Mutational analysis of a minibinder against a 14-3-3 domain-containing protein

The target is a eukaryotic 14-3-3 domain-containing protein.

Target sequence: PPQSSDLNSIAHLWDELEQMVESMKNVAGMDVELTVEERNLLSVAYKNVIGARRASWRIISSLEQKEENKGGEDKLKMIREYRQTVETELKSICNDILDVLDKHLIPAANTGESKVFYYKM

Starting binder sequence: MSKISKKSLKELARITKEQFLKIAKEYGVDSSALKKVLEEVKKNFEETLSKSGLSEKLKKMIKKEIDTINNKLKQLSQ

Predicted structure:
């Protein structure tokens, strides 16, 4: 079983990633063309929030398989609630970046290089 | 429009974090599984670091984040 210090490290990581996304969203909302640095930070911030959620989803999905074999209904309810909530969060993150791209980043892009960056993002 | 469909991304992030930590503590997600979360984040930073055209300031920032993750990996019990 994990130690509470292990759980604290994961919580700190998640808080840090959330802060990075929040900071880069504020920059994106200024409706100016982002620098190369800002675009790369925005991209990695979103990739990491999504990636951390996908990794934790995989962990919880393997627990769900084990509990279905045991018939633990209370545990399954908690696991299923997590999966539903994280699926909703992932959809919201994807909609959030698409909205930021469509309404702020692409309209503010002046160079072909920045437009190609956003298309690939 | 501000009804049940309006949970902010910040609120959803708090809920999923709390749910995951509760499940991990109560149902015994081991440290090797927790390492996978850290490794996924580290991988994304490493992929960004491999891109051309990054300033030295940005590379240094990303390397610092990777170092922080490596320290967390070292501290996990396994």
């Amino acid at each position: 079983p994990p130690q509470s210090s292990d759980l604290n490290s994961i919580a700190h990581l998640w808080d840090e990633l959330e802060q990075m996304v929040e900071s880069m969203k504020n920059v994106a909302g200024m409706d100016v063309e982002l620098t190369v640095e800002e675009r790369n930070l925005l991209s990695v911030a979103y990739k990491n929030v999504i990636g951390a959620r996908r990794a934790s989803w995989r962990i919880i999905s393997s627990l769900e398989q084990k509990e279905e074999n045991k018939g633990g209904e209370d545990k399954l309810k908690m696991i299923r609630e997590y999966r539903q909530t994280v699926e909703t969060e992932l959809k919201s993150i994807c909609n959030d970046i698409l909205d930021v791209l469509d309404k702020h980043l692409i309209p503010a892009a002046n160079t072909g290089e920045s437009k190609v960056f956003y298309y690939k993002m | 429009m501000s009804k049940i469909s309006k949970k902010s991304l910040k609120e959803l992030a708090r809920i999923t974090k709390e749910q995951f930590l509760k499940i991990a503590k109560e149902y015994g997600v081991d440290s090797s599984a927790l390492k996978k979360v850290l490794e996924e984040v580290k991988k994304n930073f490493e992929e960004t670091l491999s891109k051309s055209g990054l300033s030295e300031k940005l590379k240094k920032m990303i390397k610092k984040e990777i170092d922080t993750i490596n320290n967390k990996l070292k501290q996990l019990s396994q």

All structures and binding outcomes described here are computational estimates, and none has been measured experimentally.

1. The starting design is the first template, meaning the best design so far, on which each variant is built. L12F and L34H replace leucines touching target Glu89 and Ile10, respectively. Predicted affinity falls sharply. Phe12 extends to target Ser92, which binder Leu9 no longer reaches, and His34 adds target Asp6, which loses its hydrogen bond to binder Ser31. Either ring may crowd its neighbours, and histidine is a polar partner for an isoleucine.

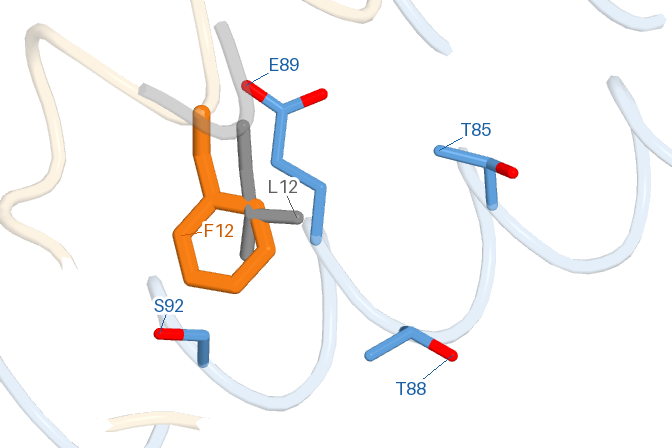
L12F beside target Thr85, Thr88, Glu89 and Ser92, with the old side chain gray, the new one orange and target residues blue. Dashes in these pictures mark polar contacts in a single prediction; the discussion ignores those that don't recur across predictions.

2. M1S alters a terminal residue with no lasting target contact, while Y27F removes the hydroxyl from a helix 2 tyrosine lying against target Lys75 and Met78. The variant ranks better and becomes the template. Phe27 keeps both partners and adds target Leu63, Glu67 and Ile79, whereas Ser1 stays off the interface. A wholly nonpolar ring probably settles more easily into this largely hydrophobic patch, although the mutations are not tested separately.

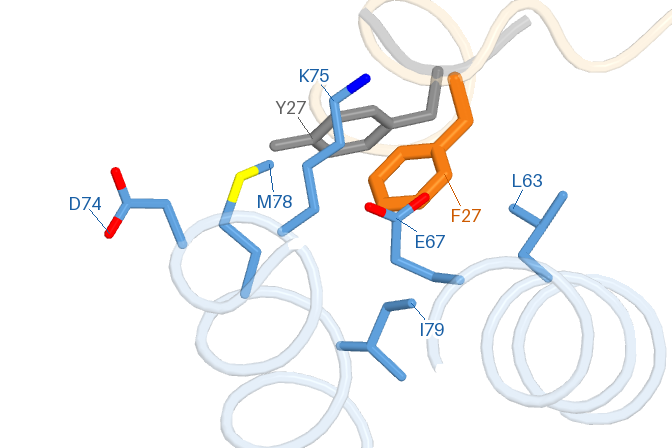
Y27F among target Leu63, Glu67, Lys75, Met78 and Ile79.

3. I4L changes a helix 1 residue that makes no consistent contact, and V37I enlarges a helix 3 valine facing target Ala52 and Ala55. Predicted affinity rises, and both mutations are carried forward. Leu4 now meets target Gln84 and Thr88, while Ile37 extends to target Ser56 and Ile59. Each appears to cover additional surface without burying a polar binder group, so either could contribute.

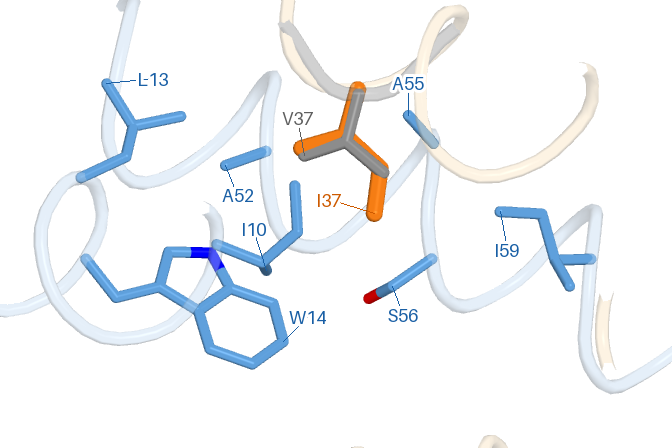
V37I with target Ala52, Ala55, Ser56 and Ile59.

4. A13S and T16S both lie in helix 2, where Ala13 touches target Glu18, and Thr16 rests against target Thr85, Val86 and Glu89, hydrogen bonding to the last. The ranking is essentially unchanged, so the template stays. Both serines hydrogen bond to target Glu89, but the close packing of the threonine is lost. The added bond may offset that loss, or neither may matter much.

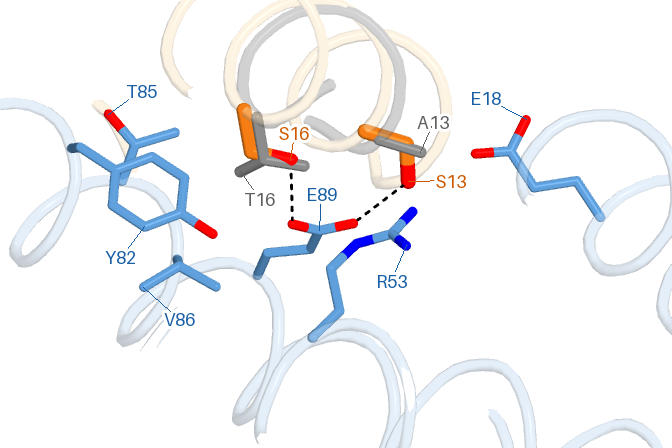
T16S and A13S near target Glu18, Thr85, Val86 and Glu89.

5. T16S, at the threonine bonded to target Glu89, is now paired with E65Q, which neutralises a helix 4 glutamate close to target Glu16. Predicted affinity holds level. Ser16 preserves the hydrogen bond, and Gln65 has no regular partner. Removing the like-charge pairing brings no evident benefit, perhaps because solvent already screens it.

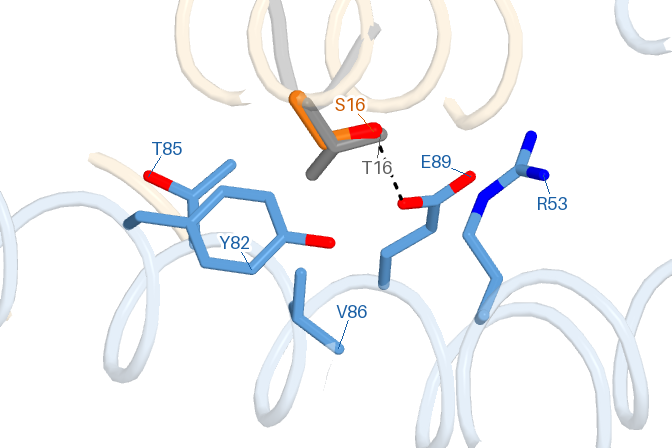
T16S beside target Thr85, Val86 and Glu89.

6. Q19F replaces a glutamine that touches target Tyr82 and hydrogen bonds to target Thr85. F20L shrinks the adjacent phenylalanine, which sits among target Trp14, Ser56, Ile59, Ile60 and Tyr82. This is a far poorer predicted binder. It cannot be placed reliably on the target, so no new contacts can be assigned. Leucine plausibly underfills the aromatic and aliphatic pocket, though the ring at position 19 may also interfere.

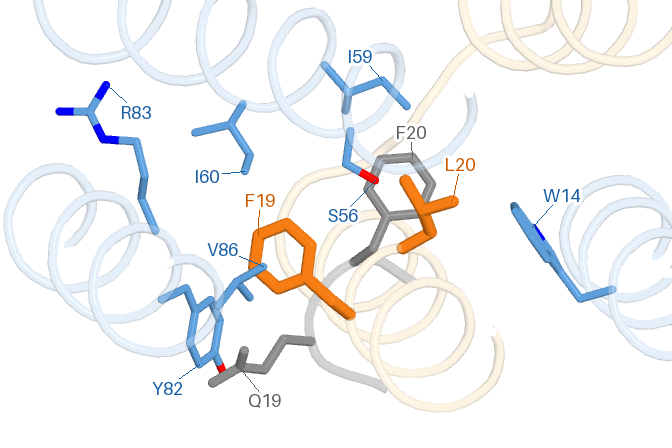
F20L and Q19F with target Trp14, Ser56, Ile59, Ile60 and Tyr82.

7. A13I enlarges the alanine beside target Glu18, and K51W replaces a loop lysine that hydrogen bonds to target Asn40. The variant ranks worse. Ile13 lies between target Glu18 and Glu89, and Trp51 trades the hydrogen bond for contact with target Ser43, Val44 and Lys47. Binder Leu9 loses target Ser92 and Asp96, and binder Phe20 loses target Trp14. The added bulk may disturb the seating of helix 2.

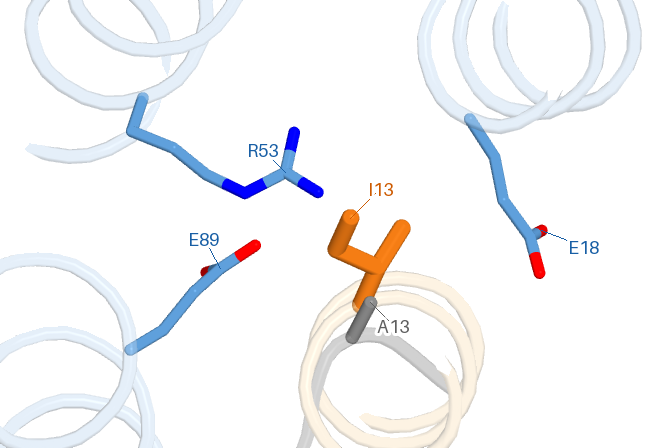
A13I near target Glu18, Arg53 and Glu89.

8. A33S adds a hydroxyl to a helix 3 alanine touching target Ile59, and is combined with T16S opposite target Glu89. Predicted affinity changes little. Ser33 retains its contact and Ser16 its hydrogen bond. With T16S now neutral in three combinations, the threonine methyl group appears dispensable when the hydroxyl remains.

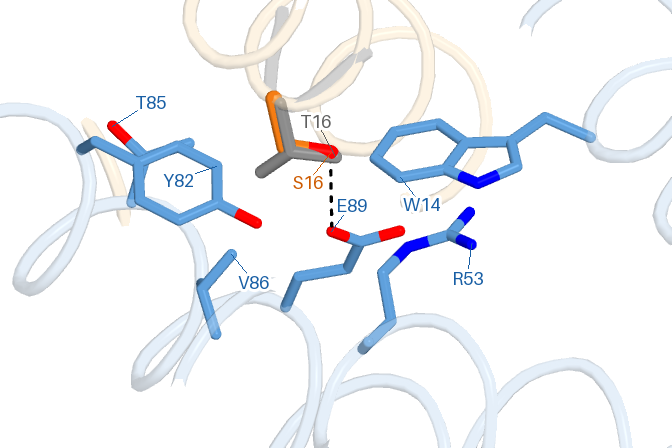
T16S with target Tyr82, Thr85, Val86 and Glu89.

9. L4N makes the leucine against target Gln84 and Thr88 polar, while S77Y enlarges a C-terminal serine that has no persistent contact in the template. Predicted affinity drops steeply. Asn4 disengages, and Tyr77 reaches target Ala11, His12 and Asp15, hydrogen bonding to the aspartate. The binder is repositioned, and its Phe20 and Val29 both lose target Ile59. The new contacts seem a poor exchange for the established hydrophobic ones.

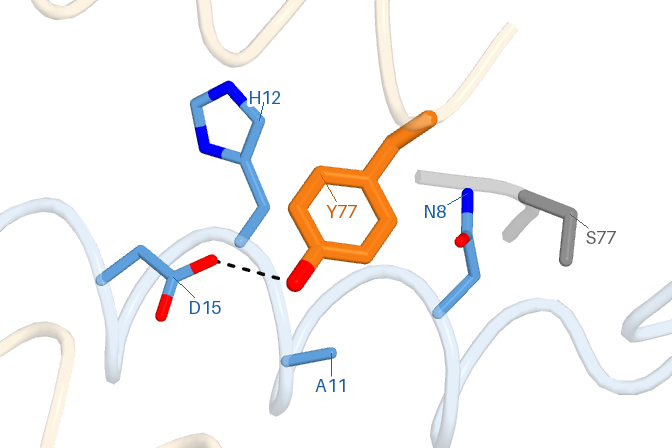
S77Y near target Asn8, Ala11, His12 and Asp15, with the old binder superimposed on the new pose.

10. F27P replaces the ring that contacts target Leu63, Glu67, Lys75 and Ile79. I37V restores the original valine opposite target Ala52, Ala55, Ser56 and Ile59. The variant ranks far worse, and no dependable binding arrangement emerges. Since earlier designs accommodate Val37, proline is the likelier cause: it removes the aromatic surface and lacks the backbone amide hydrogen that a helix normally uses.

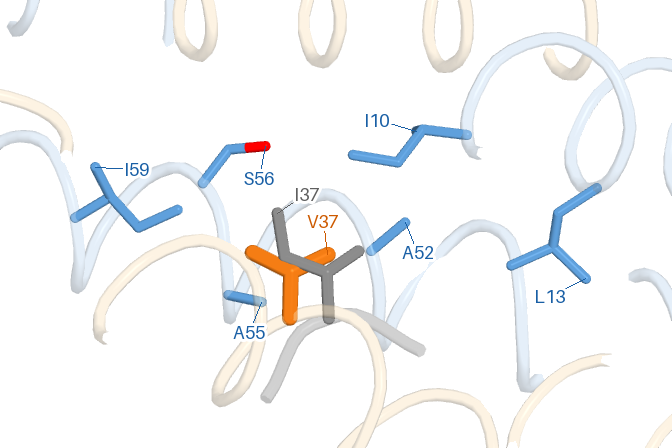
I37V with target Ala52, Ala55, Ser56 and Ile59.

11. Q19L removes the amide that bonds to target Thr85 beside Tyr82, and F45Y adds a hydroxyl to the helix 3 ring touching target Met20 and Val44. The result is a comparable predicted binder. Leu19 contacts target Glu81 and Tyr82, while Tyr45 keeps target Val44, leaves Met20 and hydrogen bonds to Asn48. These exchanges may roughly balance, and the glutamine's hydrogen bond looks inessential.

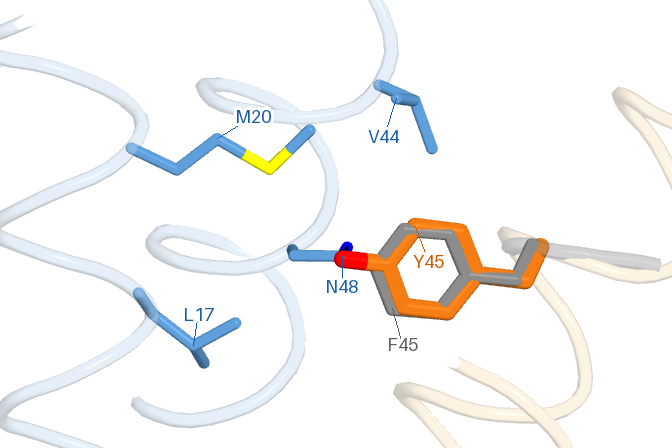
F45Y among target Leu17, Met20, Val44 and Asn48.

12. E26I removes a charge next to target Met78, and A33E introduces one next to target Ile59. Predicted affinity stays much the same. Each new side chain keeps its predecessor's partner. Such tolerance suggests that both positions lie at the rim, where a charged tip can point into solvent.

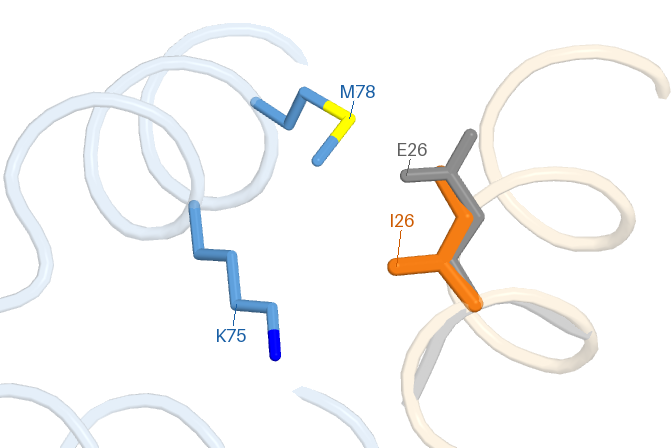
E26I beside target Lys75 and Met78.

13. I15Y replaces a helix 2 isoleucine touching target Thr85, and K72E reverses the charge of a helix 4 lysine hydrogen bonded to target His12. Predicted affinity falls. Tyr15 keeps target Thr85 and bonds to Glu81, but Glu72 loses the histidine and only grazes target Ser9. A carboxylate may be unwelcome near target Asp15 and Glu16, although the tyrosine could share responsibility, as binder Leu4 also loses target Gln84.

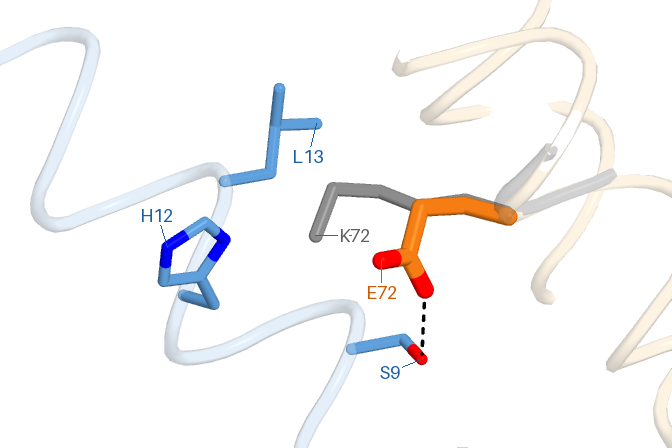
K72E near target Ser9, His12 and Leu13.

14. L9N and L54N convert two leucines to asparagine, the first lying against target Ser92, Ile93 and Asp96, the second in a loop beside target Asn40. The variant ranks much worse. Asn9 hydrogen bonds to target Ser92 and Asp96 but leaves Ile93, and Asn54 detaches. The binder moves, drawing its Val29 and Ala33 away from target Ile59. Hydrogen bonds that compete with water probably cannot replace the lost nonpolar packing.

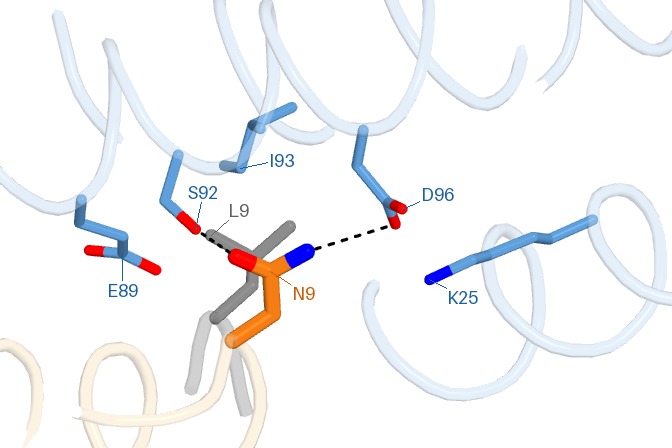
L9N with target Glu89, Ser92, Ile93 and Asp96.

15. L9K places a positive charge where leucine meets target Ser92, Ile93 and Asp96, and K72E again replaces the lysine bonded to target His12. A much poorer predicted binder results. Lys9 forms a salt bridge with target Asp96 but abandons Ser92 and Ile93, Glu72 makes no stable contact, and the binder sits differently. The loss exceeds that of variant 13, which also carries K72E, again suggesting that position 9 needs a hydrophobic side chain.

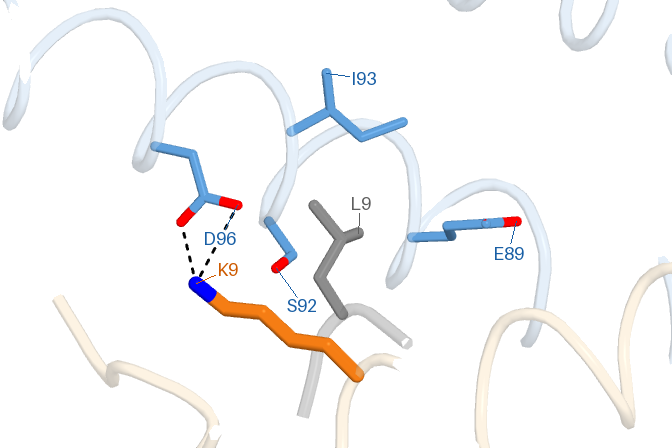
L9K beside target Ser92, Ile93 and Asp96.

16. Q19Y and L34Y introduce tyrosines in place of the glutamine at target Tyr82 and Thr85 and the leucine at target Ile10. Predicted affinity declines markedly. Tyr19 keeps both neighbours without the hydrogen bond, and Tyr34 spreads to target Pro2, Asp6 and Leu7. Meanwhile binder Leu4 and Ile15 lose their contacts. Given variants 1 and 6, a ring may be too bulky at either position, though neither is tested alone.

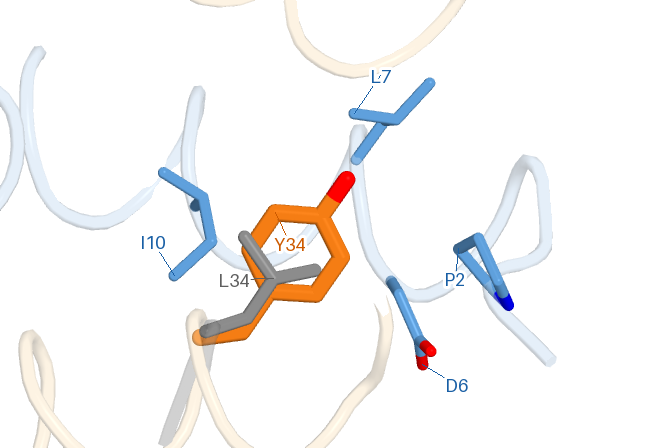
L34Y among target Pro2, Asp6, Leu7 and Ile10.

17. S55Y replaces a loop serine hydrogen bonded to target Glu37, and L76R a leucine near the C-terminus that touches target Asp6. The variant ranks far below the template. Neither new residue engages the target, despite the arginine's complementary charge. The binder changes position, with its Leu9 leaving target Ser92 and Asp96 and its Phe20 leaving Ile59. The original residues may help hold the binder in register.

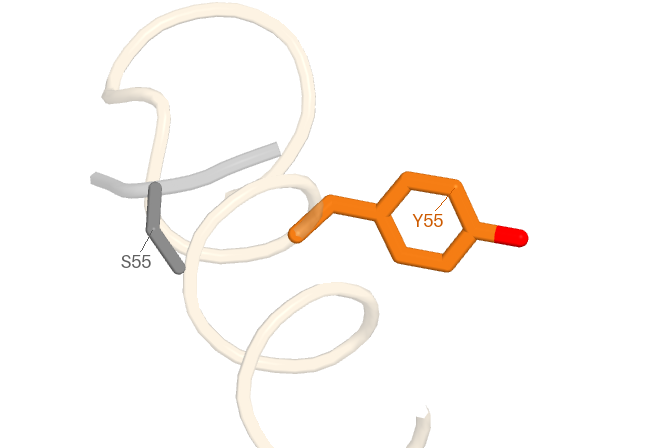
S55Y with the old binder superimposed on the new pose, where no target residue is near enough to be drawn.

18. V41I and F45L alter helix 3, where Val41 touches target Leu13, Leu17 and Asn48, and Phe45 touches target Met20 and Val44. Predicted affinity is largely unaffected. Ile41 exchanges target Leu13 for Ala52, and Leu45 only brushes target Val44 and Asn48. Either the larger residue compensates for the smaller, or the ring at position 45 contributes little.

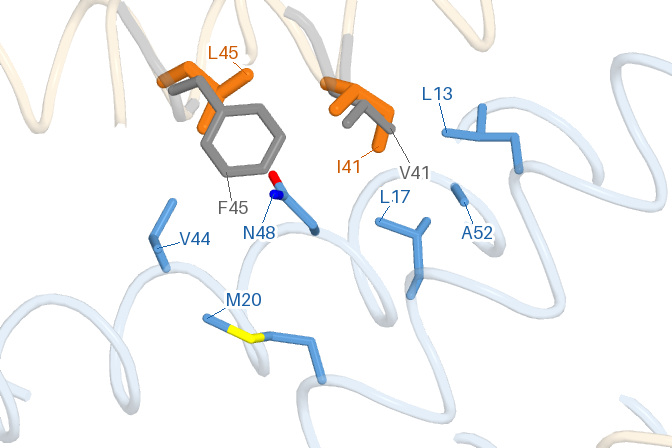
V41I and F45L with target Leu13, Leu17, Met20, Val44, Asn48 and Ala52.

19. S31A and E40A trim two helix 3 residues: a serine in marginal contact with target Asp6, and a glutamate that lies against target Gly51 and forms a salt bridge with target Arg58. The variant ranks alongside the template. Ala31 remains marginal, and Ala40 only skims target Gly51 and Ala55. The salt bridge apparently adds little, as is common for exposed ion pairs.

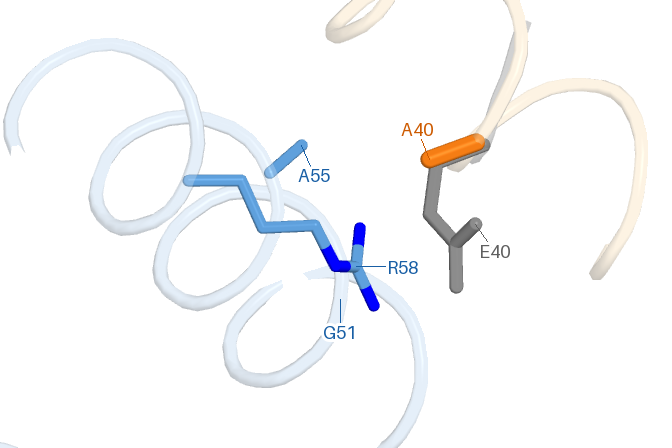
E40A near target Gly51, Ala55 and Arg58.

The best design overall is variant 3, carrying M1S, I4L, Y27F and V37I. It is a far better predicted binder than the starting design, and its interface is modelled with confidence.

Final binder sequence: SSKLSKKSLKELARITKEQFLKIAKEFGVDSSALKKILEEVKKNFEETLSKSGLSEKLKKMIKKEIDTINNKLKQLSQ

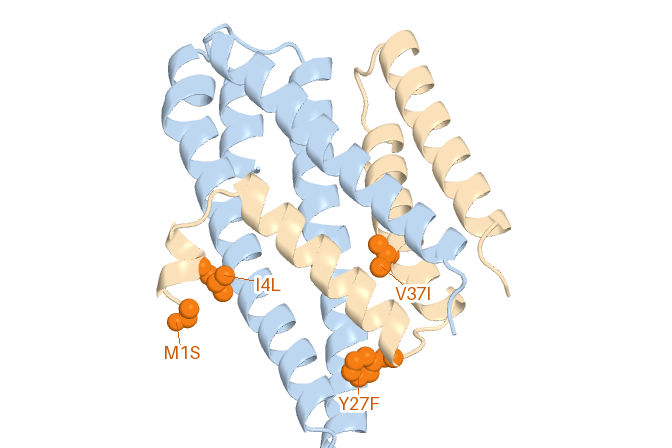
The final complex, with the target pale blue, the binder pale orange and side chains that differ from the start shown as orange spheres.

Because the mutations come in pairs, preferences at single positions remain inferences. The predictions favor well-fitted hydrophobic side chains along binder helices 2 and 3: Leu9 against target Ile93, Phe20 among target Trp14, Ile59, Ile60 and Tyr82, Phe27 by target Leu63 and Ile79, Leu34 against target Ile10, and Ile37 spanning target Ala52 to Ile59. Binder Leu4 extends this surface to target Gln84 and Thr88. Among polar contacts, the favored designs keep a hydroxyl at binder position 16 for target Glu89, Ser55 for target Glu37 and Lys72 for target His12. Binder positions 26, 31, 33, 40, 41, 45 and 65 tolerate the substitutions tried, without gain.

The predictions disfavor polar or charged residues at binder position 9, a smaller side chain at 20, proline at 27, an acid at 72, and rings at 19 and 34. Bulky replacements in the binder's loops and tail also accompany lower predicted affinity. A new hydrogen bond or salt bridge does not appear to repay the loss of hydrophobic fit on this target.